Variants of a helical minibinder for ferrous iron transport protein A

The target is ferrous iron transport protein A from Desulfovibrionaceae, modelled with this sequence: MSFRKTLRTVGAGENAFVVAVDAGWKARTRLESLGIIPGVEIDVLNNGGGPLIVSVGEGRIMVERGIAEKVLVA

The starting design is an 86-residue minibinder: SAQSAMLDLLALLAQNFREETKKRFGSSKRAMKLFGKQFLNLFLDVLKKFSEEDWKNYAERKEEMMKIAKKLMEKKLKEIEKELKQ

Computed backbone of the complex, before any changes:
């Protein structure tokens, strides 16, 4: 039985494909405004214990760890 | 729960759709962009296809529901093929 993976667990130098955002409306709206929606590929640039630094499209953004836990990936 | 069942199906469907897209069309930047666009459409189609009652019965019906979802996925794969031939 597969365990669901989140963006928080994706290592630096790896990428992830967004499946869904499992969050309340405020966090989901913020993530959607940053381009984090189903079907988007995210490259993780840094994940050393603080906020994640990720590349989405042509932009780089900082994603808080609590928020990254709500982004389901494959 | 219904949300948990939906996330489980969507995660598995996403993996299958990504693998099938790469198999048929390669991993070029354009193919992957079209995959992402069509996954959003597939995501929405799945949400419209299944009722709350369907999700409540997911444990018993997962193979049937995945088969239905894969038929929706096939339509999206055909859309990707069509756009790549433009």
């Amino acid at each position: 039985m597969s365990f669901r993976k989140t963006l928080r667990t994706v290592g630096a130098g790896e990428n992830a494909f967004v499946v869904a955002v499992d969050a309340g409306w405020k966090a989901r709206t913020r993530l959607e405004s940053l381009g984090i929606i189903p079907g988007v590929e995210i490259d993780v640039l840094n994940n050393g214990g603080g906020p994640l630094i990720v590349s989405v499209g042509e932009g780089r953004i900082m994603v808080e760890r609590g928020i990254a836990e709500k982004v389901l990936v494959a | 729960s219904a949300q948990s069942a939906m996330l489980d199906l969507l995660a598995l469907l996403a993996q299958n759709f990504r693998e099938e897209t790469k198999k048929r069309f390669g991993s070029s930047k354009r193919a992957m962009k079209l995959f992402g666009k069509q996954f959003l459409n597939l995501f929405l189609d799945v949400l419209k296809k299944f009722s709350e009652e369907d999700w409540k019965n997911y444990a018993e019906r997962k193979e049937e529901m995945m088969k239905i979802a894969k038929k929706l996925m096939e339509k999206k794969l055909k859309e990707i093929e069509k756009e790549l031939k433009q």

The site on the target combines strand residues, including Phe17, Val19, Ala20, Gly39, Leu72 and Ala74, with loop residues such as Arg4, Asp22 and Pro38. On helix 1 of the binder, Gln3 hydrogen bonds to target Asp22, Asp8 forms a salt bridge with target Arg4, and Ala14 rests on target Val19. Helix 2 covers the nonpolar surface around target Phe17 and Pro38.

Every structure and effect described here is predicted, and none comes from measurement. Each step ranks a variant against the parent sequence, meaning the best design up to that point.

The first step pairs L10P with L40V. Binder Leu10, in helix 1, only grazes target Val19, while Leu40, in helix 2, lies against target Pro38. The predicted effect is negative, and the parent sequence stays. The variant cannot be placed reliably on the target, so its contacts are unknown. Proline may disrupt helix 1, but the effects of the two swaps cannot be separated.

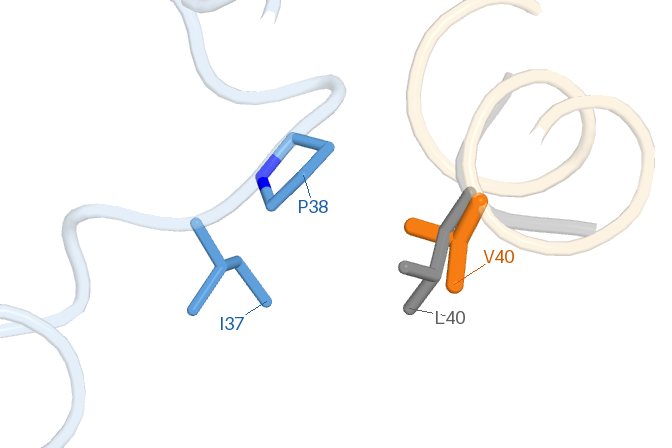
L40V near target Ile37 and Pro38, with the variant laid onto the earlier design's pose, the old side chain in gray, the new one in orange and target residues in blue. Throughout, dashed lines are the polar contacts of just the one model drawn; the description keeps to bonds found in a majority of the models.

The swap F39W changes a helix 2 residue that touches target Phe17, Val19, Pro38 and Gly39. Predicted affinity rises sharply, and the variant becomes the parent sequence. Trp39 stays against Val19, Pro38 and Gly39 and adds a hydrogen bond to the Val19 backbone, while binder Met32 takes up contact with target Phe17. The indole probably suits this spot because it combines a broad nonpolar face with an NH donor that phenylalanine lacks.

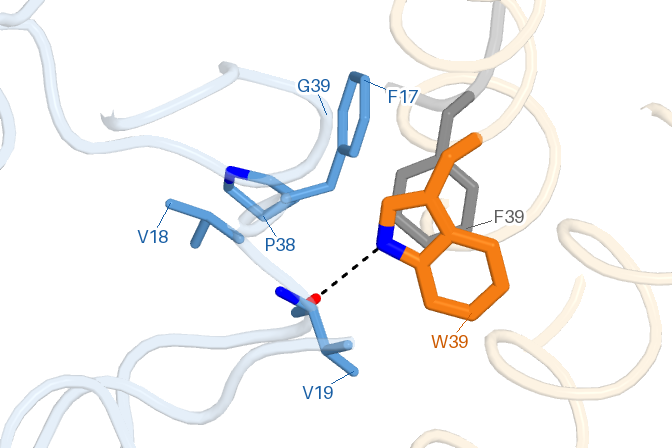
F39W among target Phe17, Val18, Val19, Pro38 and Gly39.

Next, W39Y puts tyrosine in place of the tryptophan bonded to target Val19. Predicted binding is reduced, so Trp39 remains. Tyr39 also bonds to the Val19 backbone and touches target Phe17, Val19, Pro38 and Gly39, but binder Met32 loses its contact with Phe17. This suggests that the hydrogen bond is not the whole explanation, and that the size and shape of the ring also matter.

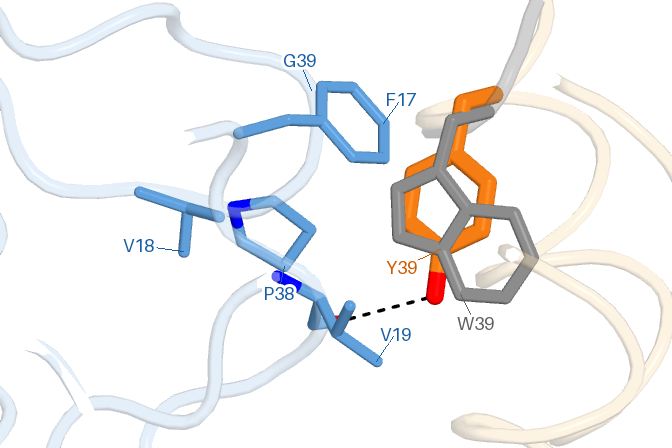
W39Y among target Phe17, Val18, Val19, Pro38 and Gly39.

In helix 1, L7N replaces a leucine nestled against target Arg4, Asp22 and Leu72. The swap is predicted to weaken binding greatly and is dropped. Asn7 still reaches Arg4 and Leu72 and hydrogen bonds to Asp22, while binder Met32 leaves target Phe17. The new bond apparently cannot repay the loss of nonpolar surface and the cost of taking an amide out of water.

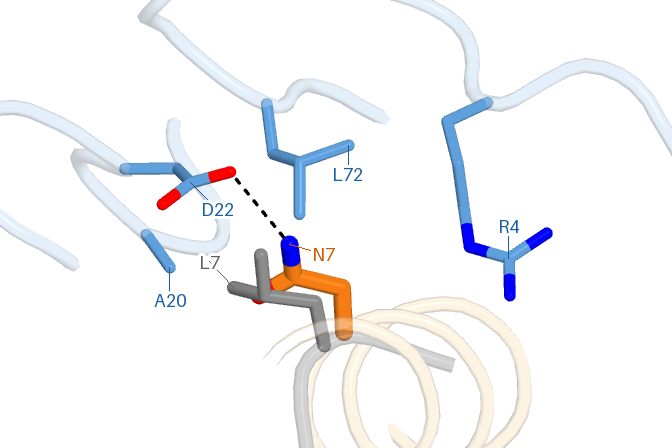
L7N with target Arg4, Ala20, Asp22 and Leu72.

L7G removes the same leucine side chain from its place beside target Arg4, Asp22 and Leu72. Predicted affinity falls steeply, and Leu7 is retained. Gly7 hardly reaches Arg4 or Leu72. Elsewhere, binder Gln3, Leu12 and Trp39 settle against target Asp22, Phe3 and Phe17, respectively, and binder Met32 loses Phe17. Glycine likely leaves a gap that these shifts do not fill, and it may also loosen the helix.

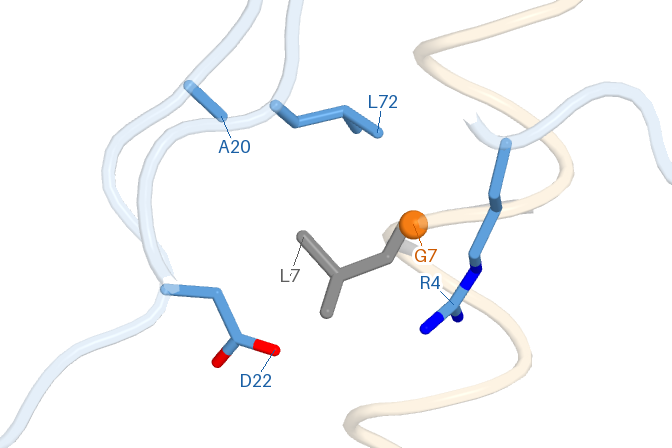
L7G with target Arg4, Ala20, Asp22 and Leu72.

The next step, A11F, enlarges a helix 1 alanine that only brushes target Val19. It is predicted to diminish binding and is not kept. Phe11 presses against target Arg4 and Val19, and binder Trp39 replaces Met32 against target Phe17. Although the ring adds contact, it may be too bulky to let the helix sit comfortably.

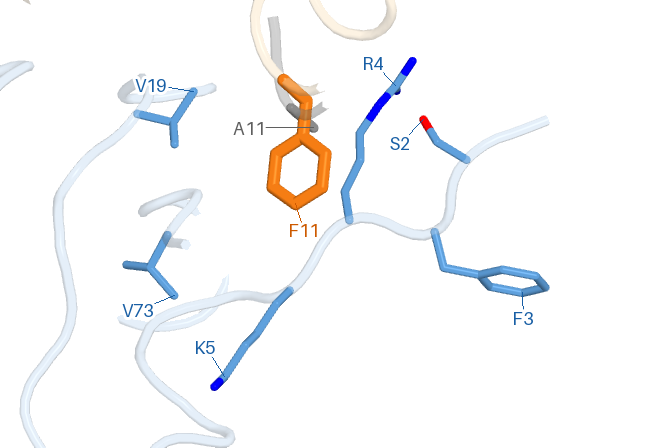
A11F with nearby target residues, including Phe3, Arg4, Val19 and Val73.

Farther along helix 1, R18L replaces an arginine that rests on target Ala74 and hydrogen bonds to its backbone. Predicted binding is improved, and Leu18 joins Trp39 in the parent sequence. The leucine keeps the contact with Ala74 without the hydrogen bond. A compact nonpolar side chain may suit this part of the site better than a long, flexible, charged one.

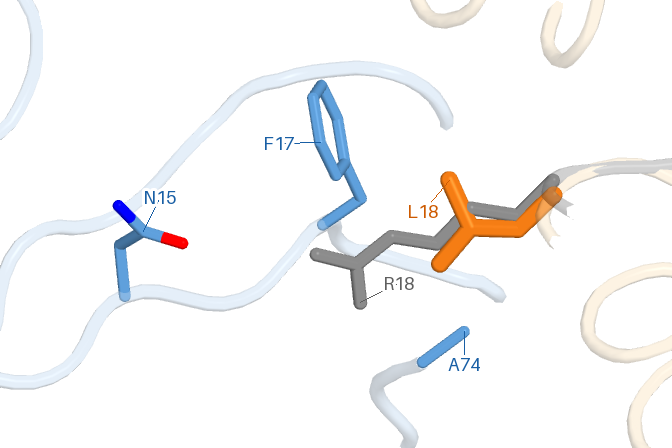
R18L beside target Asn15, Phe17 and Ala74.

L7W and M32W are made together. Binder Leu7 touches target Arg4, Asp22 and Leu72, and Met32, in helix 2, touches target Phe17. The predicted effect is strongly negative, and neither swap is kept. Trp7 trades Arg4 for target Ala20, keeps Asp22 and Leu72, and hydrogen bonds to Asp22, while Trp32 finds no lasting contact with the target. Either ring could be too large for its position, and this step cannot show which is responsible.

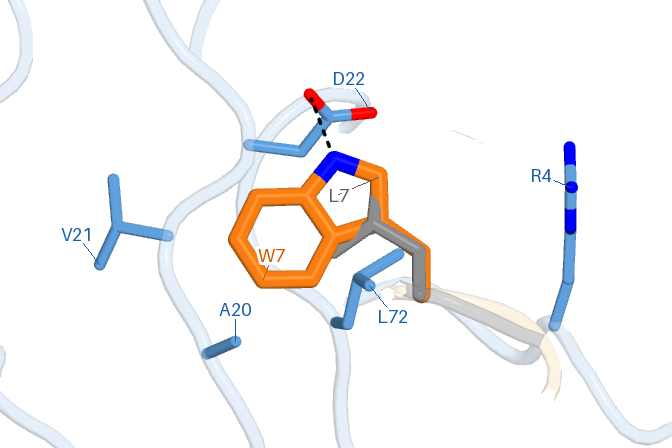
L7W with target Arg4, Ala20, Val21, Asp22 and Leu72.

Another step combines L12E and Q15V in helix 1. Binder Leu12 has no consistent contact with the target, and Gln15 only skims target Ala74. The pair is predicted to strengthen binding, and both swaps enter the parent sequence. Binder Glu12 and Val15 now lie against target Phe3, as does binder Ala11. Engaging this aromatic loop residue is a plausible source of the gain, though neither swap can be credited alone.

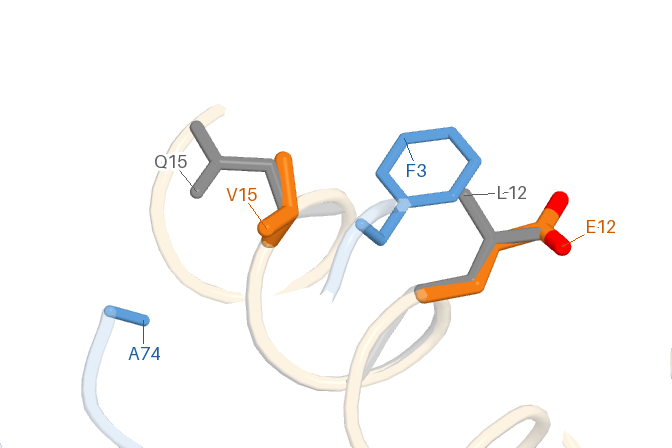
Q15V and L12E with target Phe3 and Ala74.

In helix 2, L40F is paired with F43Y. Both original residues touch target Pro38, and Phe43 also touches target Ala20. Predicted binding is essentially unchanged, so the parent sequence stands. Phe40 and Tyr43 both meet Pro38, but the Ala20 contact is absent. Keeping the proline covered may be enough here.

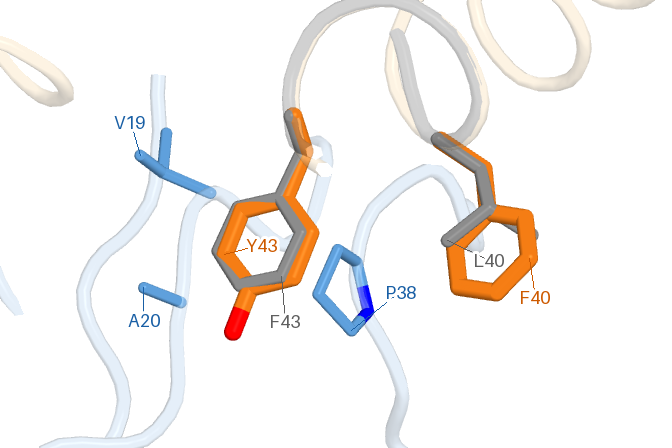
F43Y and L40F with target Val19, Ala20 and Pro38.

A11S adds a hydroxyl to the binder alanine that now sits against target Phe3 and Arg4. The predicted effect is about neutral, and Ala11 stays. Ser11 keeps the same partners. Taken with the phenylalanine variant, this suggests that small size matters more than polarity at position 11.

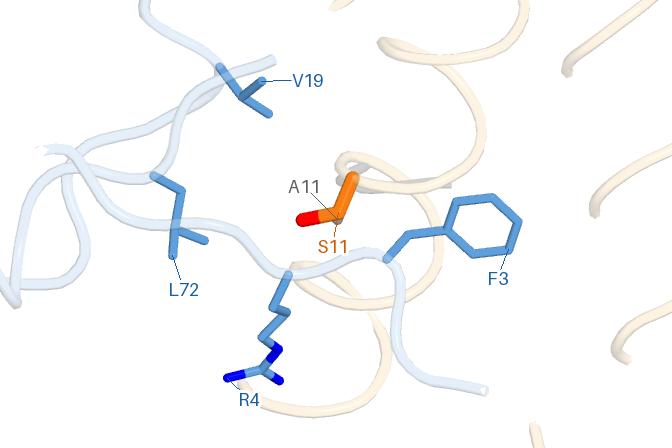
A11S with target Phe3, Arg4, Val19 and Leu72.

With L7M, methionine replaces the binder leucine that contacts target Arg4, Asp22 and Leu72. Predicted affinity holds roughly level, and the parent sequence keeps Leu7. Met7 touches target Ala20, Asp22 and Leu72. A flexible nonpolar chain of similar volume can probably fill the space much as leucine does, which asparagine and glycine cannot.

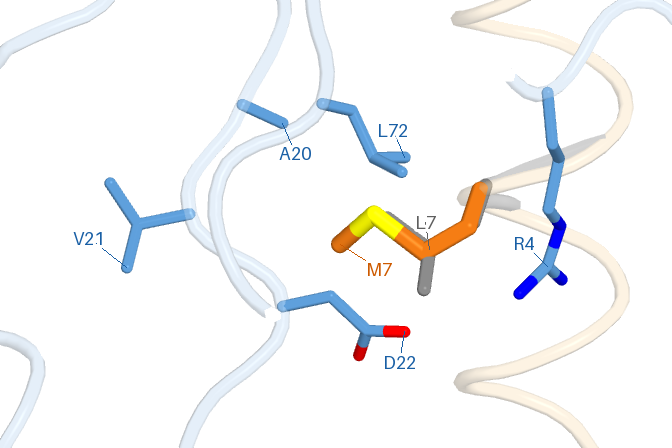
L7M with target Arg4, Ala20, Val21, Asp22 and Leu72.

F43Y is then made alone, on the binder ring that lies against target Ala20 and Pro38. Predicted binding is about the same, and Phe43 remains. Tyr43 preserves both contacts, so the shared aromatic ring seems to do the work, with little influence from the hydroxyl.

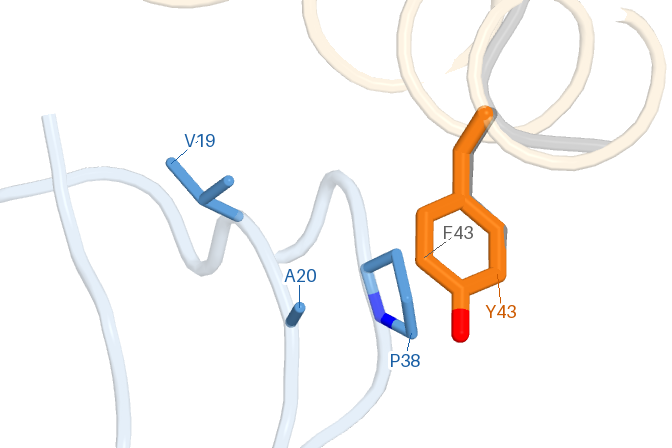
F43Y beside target Val19, Ala20 and Pro38.

Near the start of helix 1, S4Y replaces a serine that hydrogen bonds to target Arg4 through both backbone and side chain. Predicted affinity falls, and the swap is set aside. Tyr4 loses those bonds and leans on target Met1 instead. Binder Leu7 also parts from target Arg4, and binder Glu12 and Val15 from target Phe3. The large ring probably disturbs the way the target's N-terminal segment lies along the helix.

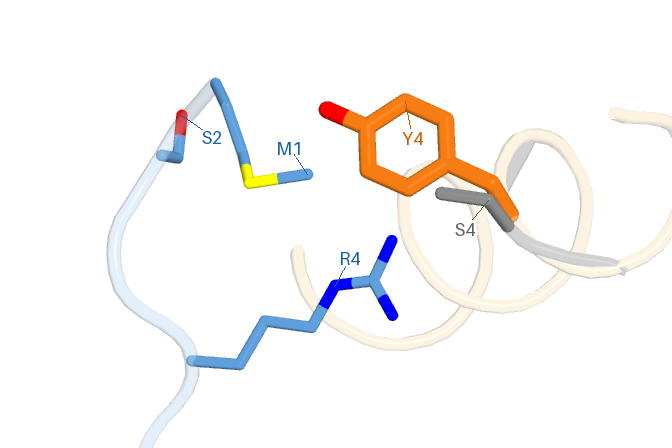
S4Y with target Met1, Ser2 and Arg4.

L40F, on its own, changes the binder leucine resting on target Pro38. There is no appreciable change in predicted binding, and Leu40 is retained. Phe40 meets the same proline and gains no other partner, which may be why its extra bulk brings no benefit.

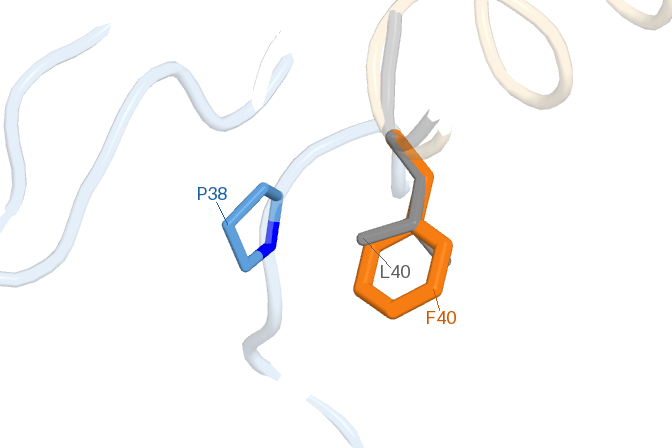
L40F beside target Pro38.

F35I is combined with W39Y in helix 2. Binder Phe35 touches target Phe17, while Trp39 covers target Val19, Pro38 and Gly39 and bonds to the Val19 backbone. Predicted binding is greatly reduced, and the parent sequence stays. Ile35 has no stable contact with the target. Tyr39 keeps the hydrogen bond but touches only Val19, and binder Ala11 loses target Arg4. W39Y alone is less damaging, which suggests that losing the Phe35 ring adds to the cost, although that comparison involves an earlier parent sequence.

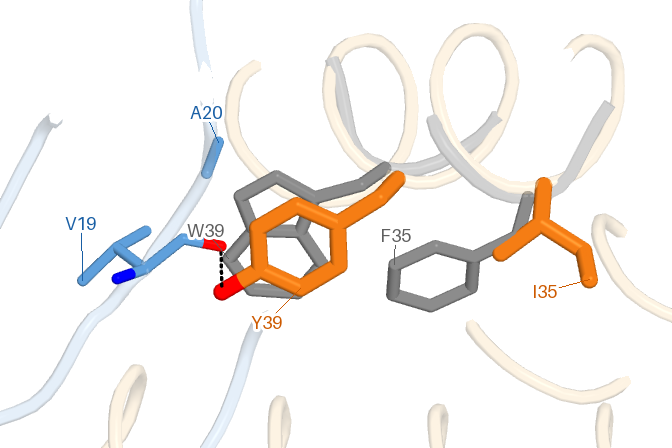
W39Y and F35I near target Val19 and Ala20, with the old binder laid onto the new pose.

The best design of the series carries L12E, Q15V, R18L and F39W. Its predicted binding is greatly improved over the start, and its interface is modelled with confidence. Its sequence is: SAQSAMLDLLAELAVNFLEETKKRFGSSKRAMKLFGKQWLNLFLDVLKKFSEEDWKNYAERKEEMMKIAKKLMEKKLKEIEKELKQ

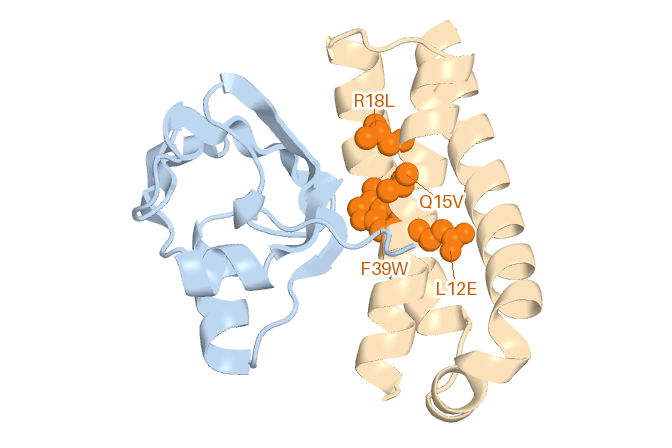
The whole final complex, with the target in pale blue, the binder in pale orange and the side chains that differ from the start as orange spheres.

Against this target, the predictions favor a binder that covers the nonpolar strand surface with well-fitted side chains. On helix 2, the clearest preference is tryptophan at position 39, lying over target Val19, Pro38 and Gly39 and bonding to the Val19 backbone. Binder Met32 and Phe35 cover target Phe17. Around target Pro38 there is more freedom, with leucine or phenylalanine accepted at binder position 40 and phenylalanine or tyrosine at 43.

On helix 1, the predictions favor leucine or methionine at position 7, a small residue at 11, and leucine at 18, which in the final complex touches target Phe17 as well as Ala74. Binder Glu12 and Val15 are favored as a pair beside target Phe3. Polar contacts complete the interface, from binder Gln3 to target Asp22 and from binder Ser4 and Asp8 to target Arg4.

The predictions argue against asparagine or glycine at binder position 7, bulky rings at 4 or 11, and smaller rings at 39. Proline at 10, valine at 40, tryptophan at 7 or 32, and isoleucine at 35 are suspect, though each appears only in a paired swap. Positions 7 and 18 together suggest that a hydrogen bond here can be worth less than a nonpolar side chain that fits.